The binder covers a surface of the large ribosomal RNA subunit accumulation protein YceD, from a Gammaproteobacteria bacterium, where a helix bearing acidic and leucine side chains runs into a nonpolar loop, beside strands and a second loop that carry further acidic residues. The binder is an 82-residue minibinder that meets this surface with its second and third helices. All structures and outcomes here are computed predictions, with nothing measured in the laboratory.

Target sequence: MSTVAGAWLDAVSLAARQANVEREFALADFPRLADRLAVPDGRVAVRLALELIDGTPVGTLVVRARLPLVCQRCLRPMVHALESESRLALVADPDAAVPADAEAIATDPARVDLQALVEDELLLGLPVAARHGPGDDCVTGTDVTEATRRPFAGLGKLLKN

Starting binder sequence: NPEEDRILEEISKALEELEEALRRYPDDEEIVTAIYLAARSLLLTPLRMEDQTTAAYLSVAEQAQELYLEAMRVKRRLEAQQ

A model of the two together, with the target as the first chain:
Amino acid sequence: MSTVAGAWLDAVSLAARQANVEREFALADFPRLADRLAVPDGRVAVRLALELIDGTPVGTLVVRARLPLVCQRCLRPMVHALESESRLALVADPDAAVPADAEAIATDPARVDLQALVEDELLLGLPVAARHGPGDDCVTGTDVTEATRRPFAGLGKLLKN
Amino acid sequence: NPEEDRILEEISKALEELEEALRRYPDDEEIVTAIYLAARSLLLTPLRMEDQTTAAYLSVAEQAQELYLEAMRVKRRLEAQQ
């Protein structure tokens, strides 16, 4: 259930144990994506590996998702594969010294909202103007009329991969 | 809206400076990493704005994402260093 998956994390405790946290979300769990998706269907796979660096919880956050979008060139459905890896220092004071390769995230490190961090990663990877990649079945506007009657009929199969 | 336009203008100016720095120092791992992190931060601000339909927003958001992705590619190239 999507509402259970967003539980708070004690990153201090988890980092002290060098824990790996794995979660799965529904794309529907992310309200800021809702207007950008062609359909609400899809899953988001998340891994957060935590460690302490000089007493600071630092997480390596990996997010994987297949995003159902509308191609802005041909207006037909497409799937955008998203994979991100980011390095986050979870600190109460965002001006605190953190590793040079980590982004400082202002948060209570004992009460981290993983779902919010994942939403940021999804937003960063969401193309502003989505288009089919080279070699995909992207047509110009000449056949759009037939496609626009049933633009999303095949997305369910694509999202299963 | 006027406040968001001012913020977008400031972001655009910062992106131009980062783009120039990336062109000047594409092989400096520390500078490229800093550009990547800065571009990432500059992209997150407009992605949280309420009005994402204006031409100014779309232009700045696309500029920011292009820089973020280019800095990431350069950073990964340097890390792969053979």

Each candidate is made from the running best, initially the starting binder, and compared with it. Edited residues always belong to the binder.

Candidate 1 changes Thr33 to Ile, Leu69 to Phe and Arg73 to Ala, and is predicted to bind more tightly. On helix 2, Ile33 rests against target Asp101 as the threonine does. On helix 3, Phe69 reaches target Gly125, whereas the leucine has no steady partner, and position 73 has none before or after. An aromatic ring may suit the exposed backbone of a glycine, although no edit is tested alone. All three are carried forward.

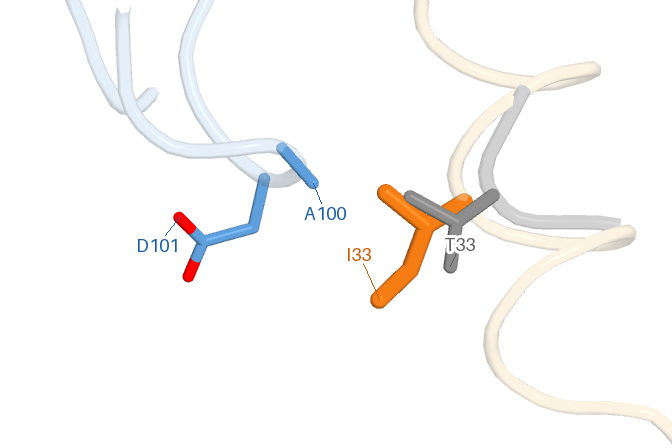
Thr33 to Ile beside target Ala100 and Asp101, with the old side chain in gray, the new one in orange and target residues in blue. Here and below, any dashes link polar atoms that lie close in one sampled model; the text counts only contacts that most of the models share.

Candidate 2 combines Tyr36 to Arg, Ala61 to Phe and Arg76 to Ser, and predicted binding is reduced. Arg36 keeps the hydrogen bond to the backbone of target Glu85, Phe61 leans more fully on target Val128, and Ser76 gives up a faint contact with target Glu83. Elsewhere, binder Arg40 gains packing, but binder Gln65 loses its contact with target Pro127 and its hydrogen bond to the Val128 backbone. The bulky Phe61 may be crowding this neighbour.

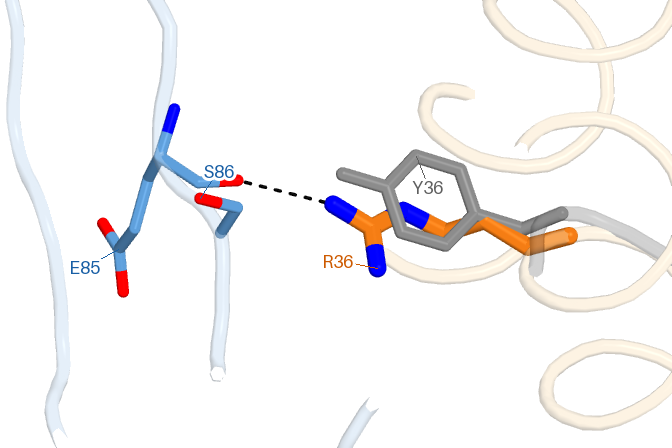
Tyr36 to Arg, with target Glu85 and Ser86.

In candidate 3, Arg48 to Thr is predicted to impair binding. The helix 2 arginine forms a salt bridge with target Asp120, while the short, neutral threonine makes no lasting contact. Binder Leu37 and Leu47 also lose some packing. The salt bridge seems to be worth more than any repulsion between the arginine and nearby target Arg32.

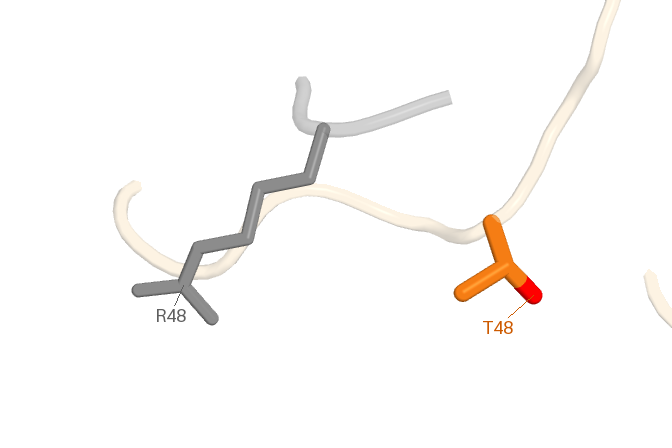
Arg48 to Thr, with the old binder laid onto the new pose and no target residue near enough to draw.

Candidate 4, Met72 to Ile, is expected to be a stronger binder. Neither side chain at this helix 3 position engages the target steadily, and elsewhere binder Tyr36 loses its hydrogen bond to target Glu85 and binder Leu37 its contact with target Asp101. The contacts do not explain the gain. Ile72 joins the running best.

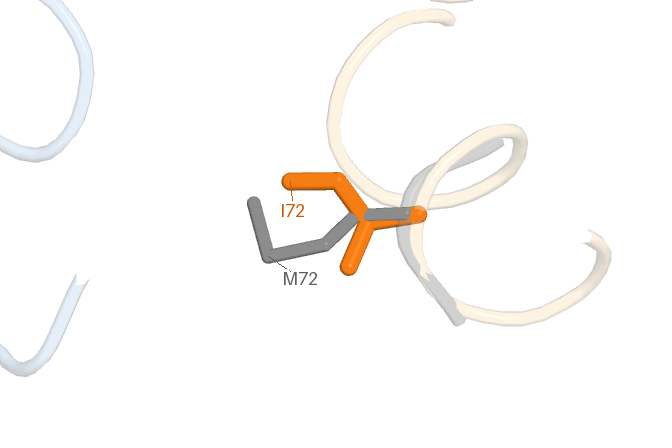
Met72 to Ile, with no target residue close enough to show.

With Ile33 to Val, Leu44 to Ile and Ala61 to Gln, candidate 5 is predicted to bind far more weakly. Val33 only grazes target Asp101, and Gln61 only grazes target Val128, where their predecessors sit snugly. Ile44 keeps target Leu124 but loses Asp120, and binder Gln65 loses its hydrogen bond to the Leu124 backbone. Small changes of shape appear to loosen several parts of the interface together.

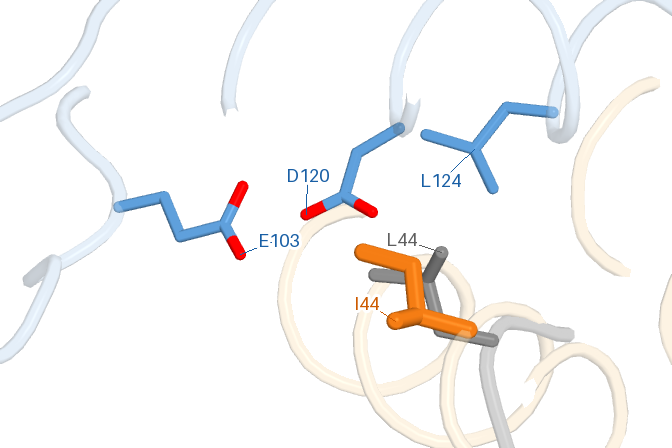
Leu44 to Ile among target Glu103, Asp120 and Leu124.

Candidate 6 changes Glu30 to Gly, Ser41 to Lys and Pro46 to Ile, and predicted binding is greatly improved. None of these helix 2 positions has a steady target contact before or after, so any explanation is indirect. Replacing proline may regularize the helix that presents binder Leu44, Leu47 and Arg48, and lysine may complement the acidic target surface. This candidate becomes the running best.

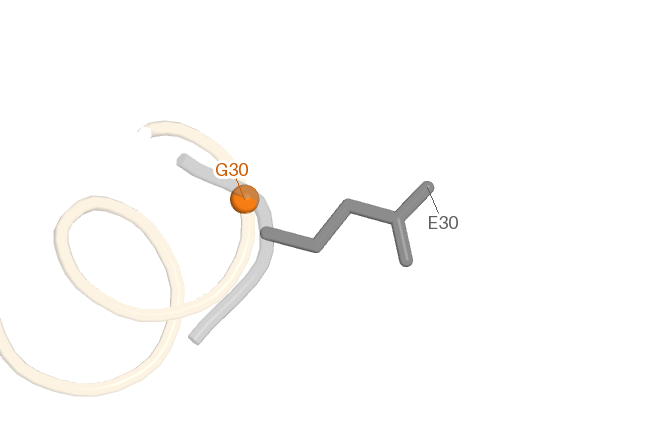
Glu30 to Gly, with no target residue within drawing distance.

Candidate 7 carries Ile33 to Met, Leu37 to Asn and Glu62 to Phe, and is expected to be a much weaker binder. The positions keep their respective target partners, Asp101, Glu103 and Val128, and binder Lys41 gains contact with Glu103, so the contacts leave the loss unexplained. One possibility is that asparagine supports helix 2 less well than leucine does.

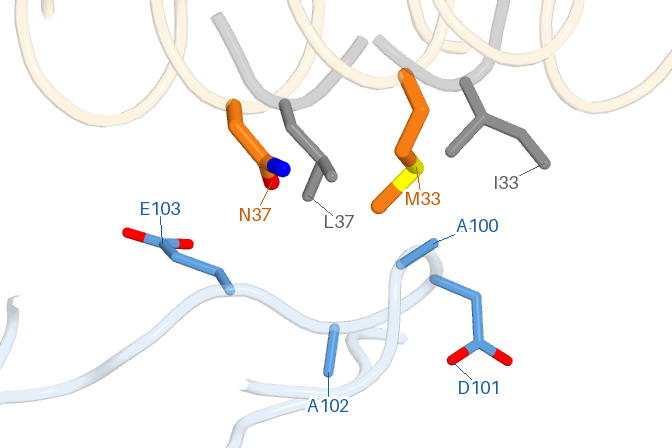
Leu37 to Asn and Ile33 to Met, facing target Ala100 through Glu103.

Candidate 8 changes Arg40 to Lys, leaving predicted binding essentially unchanged. Like the arginine, this helix 2 lysine lies against target Glu103 and Leu124 and forms salt bridges with target Glu103 and Glu121. It adds a hydrogen bond to target Ser86 without evident benefit. Either long, positive side chain apparently suits this acidic site, and the running best retains arginine.

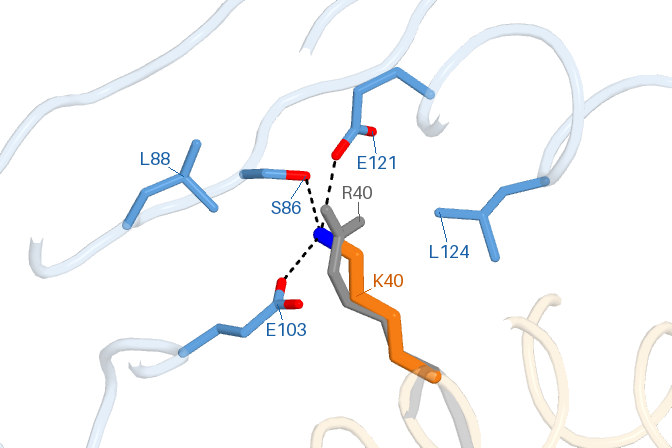
Arg40 to Lys amid target Ser86, Leu88, Glu103, Glu121 and Leu124.

In candidate 9, Tyr36 to Gln, Gln65 to Ile and Phe69 to Leu are together predicted to impair binding severely. Gln65 hydrogen-bonds to the backbone of target Leu124, Leu126 and Val128, whereas the nonpolar isoleucine can only rest against Val128. Leu69 loses target Gly125, Gln36 loses marginal contacts with target Glu85 and Ser86, and the binder shifts position. The lost hydrogen bonds are a plausible cause, though not isolated here.

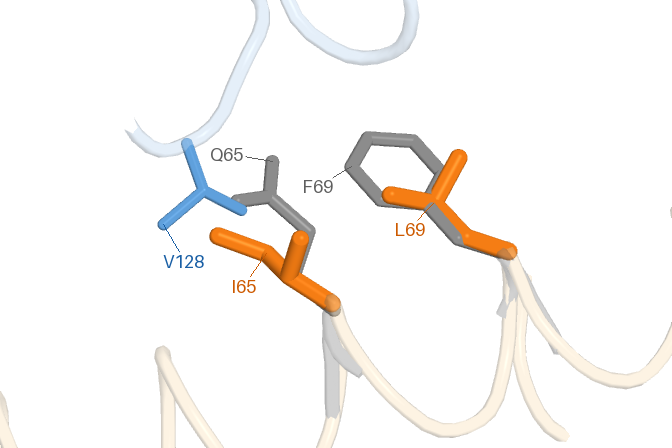
Gln65 to Ile and Phe69 to Leu near target Val128, with the old binder laid onto the new pose.

Candidate 10 brings Tyr36 to Trp, Leu37 to Ala and Arg40 to Met, and predicted binding is sharply reduced. Met40 still lies along target Glu103 and Leu124 but cannot form the salt bridges to target Glu103 and Glu121. Ala37 scarcely reaches Glu103, and the pose moves. Although Trp36 settles against target Ser86 and Glu103, extra packing seems a poor substitute for charge pairing.

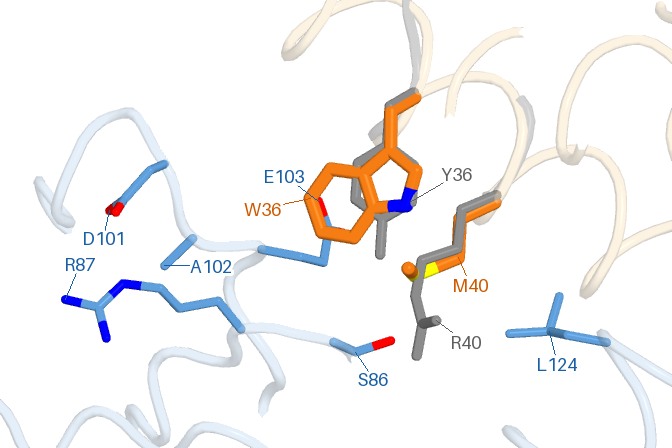
Arg40 to Met and Tyr36 to Trp near target Ser86, Glu103 and Leu124, with the old binder laid onto the new pose.

Candidate 11, Gly30 to Glu, is predicted to bind about as well as the running best. Neither residue holds a contact with the target. Because this reverses one edit of candidate 6, that earlier gain probably comes from Lys41, Ile46 or both. Gly30 stays.

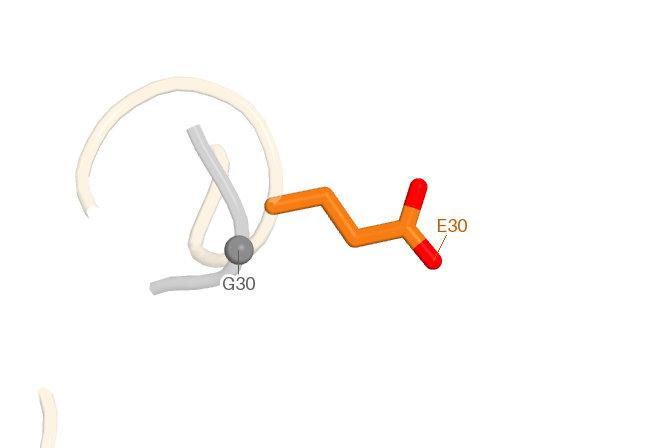
Gly30 to Glu, with no target residue near enough to appear.

Candidate 12 combines Tyr36 to Asn, Glu62 to Met and Tyr68 to Leu, and predicted binding is about the same. Met62 and Leu68 preserve the contacts with target Val128 and Leu124, respectively. Asn36 drops the glancing contacts with target Glu85 and Ser86, and binder Leu47 comes away from target Leu124. The edited positions appear fairly tolerant, but the edits are not kept.

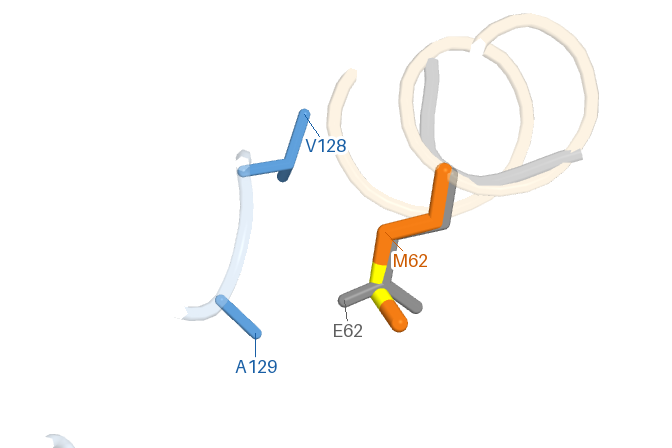
Glu62 to Met beside target Val128 and Ala129.

Changing Leu47 to Gly in candidate 13 is expected to give a weaker binder. The leucine nestles against target Leu123 and Leu124, with a backbone hydrogen bond to target Arg32, and glycine retains none of this. Uncovering the nonpolar patch probably accounts for the loss, and glycine may also loosen helix 2.

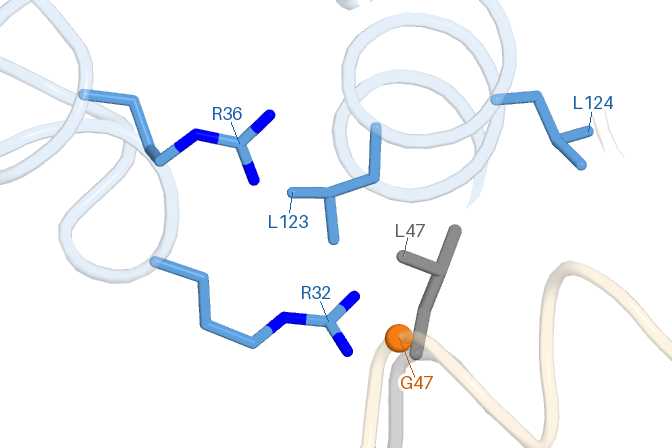
Leu47 to Gly, with target Arg32, Arg36, Leu123 and Leu124.

Candidate 14, with Arg40 to Leu, Glu62 to Asp and Gln65 to Ile, is predicted to bind much more weakly. The binder cannot be placed reliably on the target, so its new contacts are unknown. Leucine and isoleucine lack the groups behind the Arg40 salt bridges and Gln65 hydrogen bonds, which suggests that both helices lose an anchor at once.

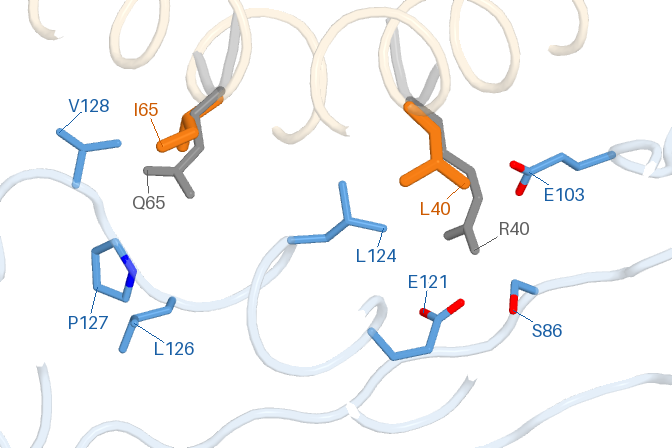
Gln65 to Ile and Arg40 to Leu, laid onto the earlier design's pose near target Glu103, Glu121, Leu124, Leu126 and Val128.

Candidate 15 changes Leu44 to His, Glu62 to Trp and Gln65 to Trp, and predicted binding is greatly reduced. His44 keeps the leucine's contacts and adds a hydrogen bond to target Glu103, while Trp62 extends to target Ala129. Trp65 still bonds to the backbone of target Leu126, but not to that of Leu124 or Val128. Its ring nitrogen only donates, so it probably cannot replace an amide that both donates and accepts hydrogen bonds.

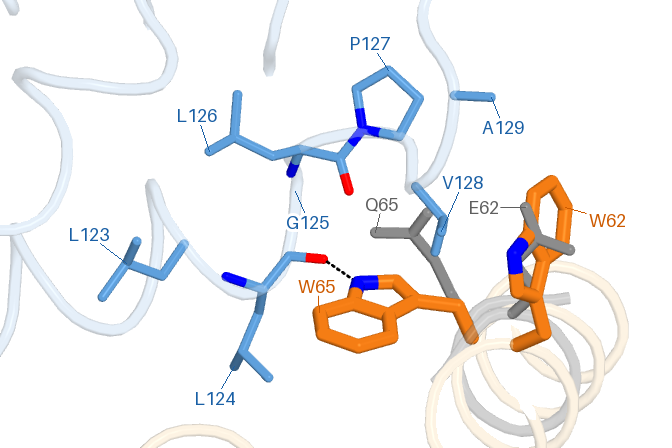
Gln65 to Trp and Glu62 to Trp along target Leu123 through Ala129.

Candidate 16 introduces Leu37 to His, Arg40 to Trp and Arg76 to His, and is expected to be a far weaker binder. Trp40 reaches target Ile105 but forfeits the salt bridges. His37 gains hydrogen bonds to target Glu103 and the Ala100 backbone, while His76 leaves target Glu83 and binder Ile33 leaves target Asp101. The missing positive charge is again a likely cause, although it is never removed on its own.

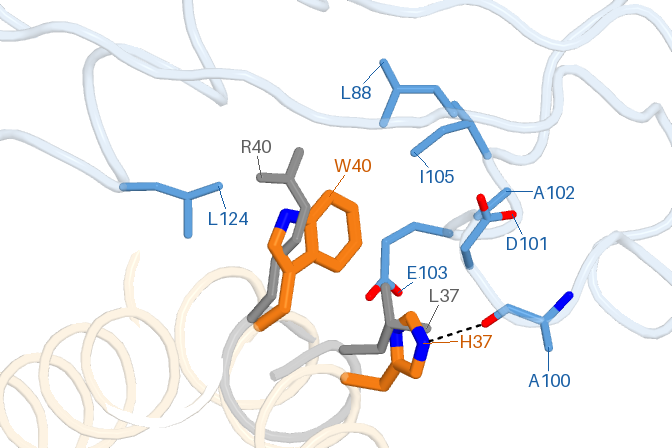
Arg40 to Trp and Leu37 to His, with target residues including Ala100, Glu103, Ile105 and Leu124.

In candidate 17, Gln65 to Val is predicted to impair binding greatly. Valine touches target Val128 and Phe152, but its side chain cannot hydrogen-bond to the target backbone, and binder Leu47 loses contact with target Leu124. This single edit isolates position 65 and supports the inference that nonpolar contact cannot stand in for the glutamine's hydrogen bonds.

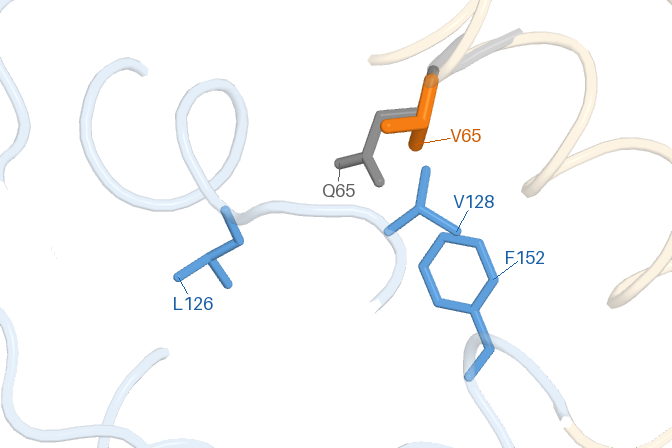
Gln65 to Val near target Leu126, Val128 and Phe152, with the old binder laid onto the new pose.

The overall best is candidate 6, which differs from the start by Gly30, Ile33, Lys41, Ile46, Phe69, Ile72 and Ala73. Its interface is modelled with confidence, and it is predicted to bind far more tightly than the starting binder.

Final binder sequence: NPEEDRILEEISKALEELEEALRRYPDDEGIVIAIYLAARKLLLTILRMEDQTTAAYLSVAEQAQELYFEAIAVKRRLEAQQ

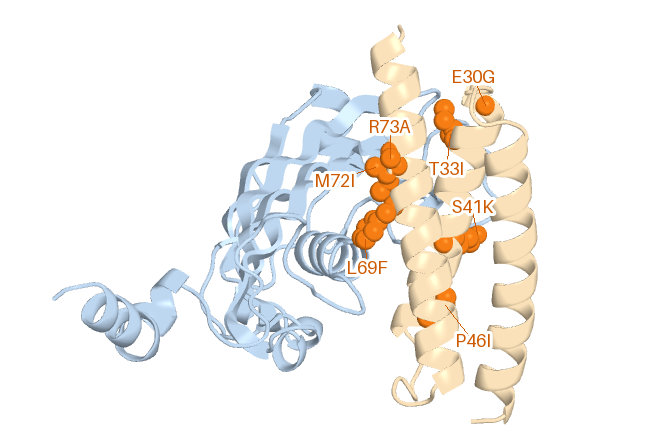
The whole final complex, with the target in pale blue, the binder in pale orange and side chains that differ from the start as orange spheres.

The predictions favor a binder that covers target Leu123 and Leu124 with nonpolar side chains, here Leu43, Leu44 and Leu47, and surrounds them with polar anchors. These are glutamine at position 65 for the target backbone between Leu124 and Val128, arginine or lysine at 40 for target Glu103 and Glu121, and arginine at 48 for target Asp120. Binder Ile33 and Phe69 accompany a predicted gain at the interface, while Ile72 and the pair Lys41 and Ile46 appear to help without steady target contact. The predictions disfavor nonpolar or aromatic replacements at 65, short side chains at 47 and 48, and combinations that remove the charge at 40, even when new contacts form.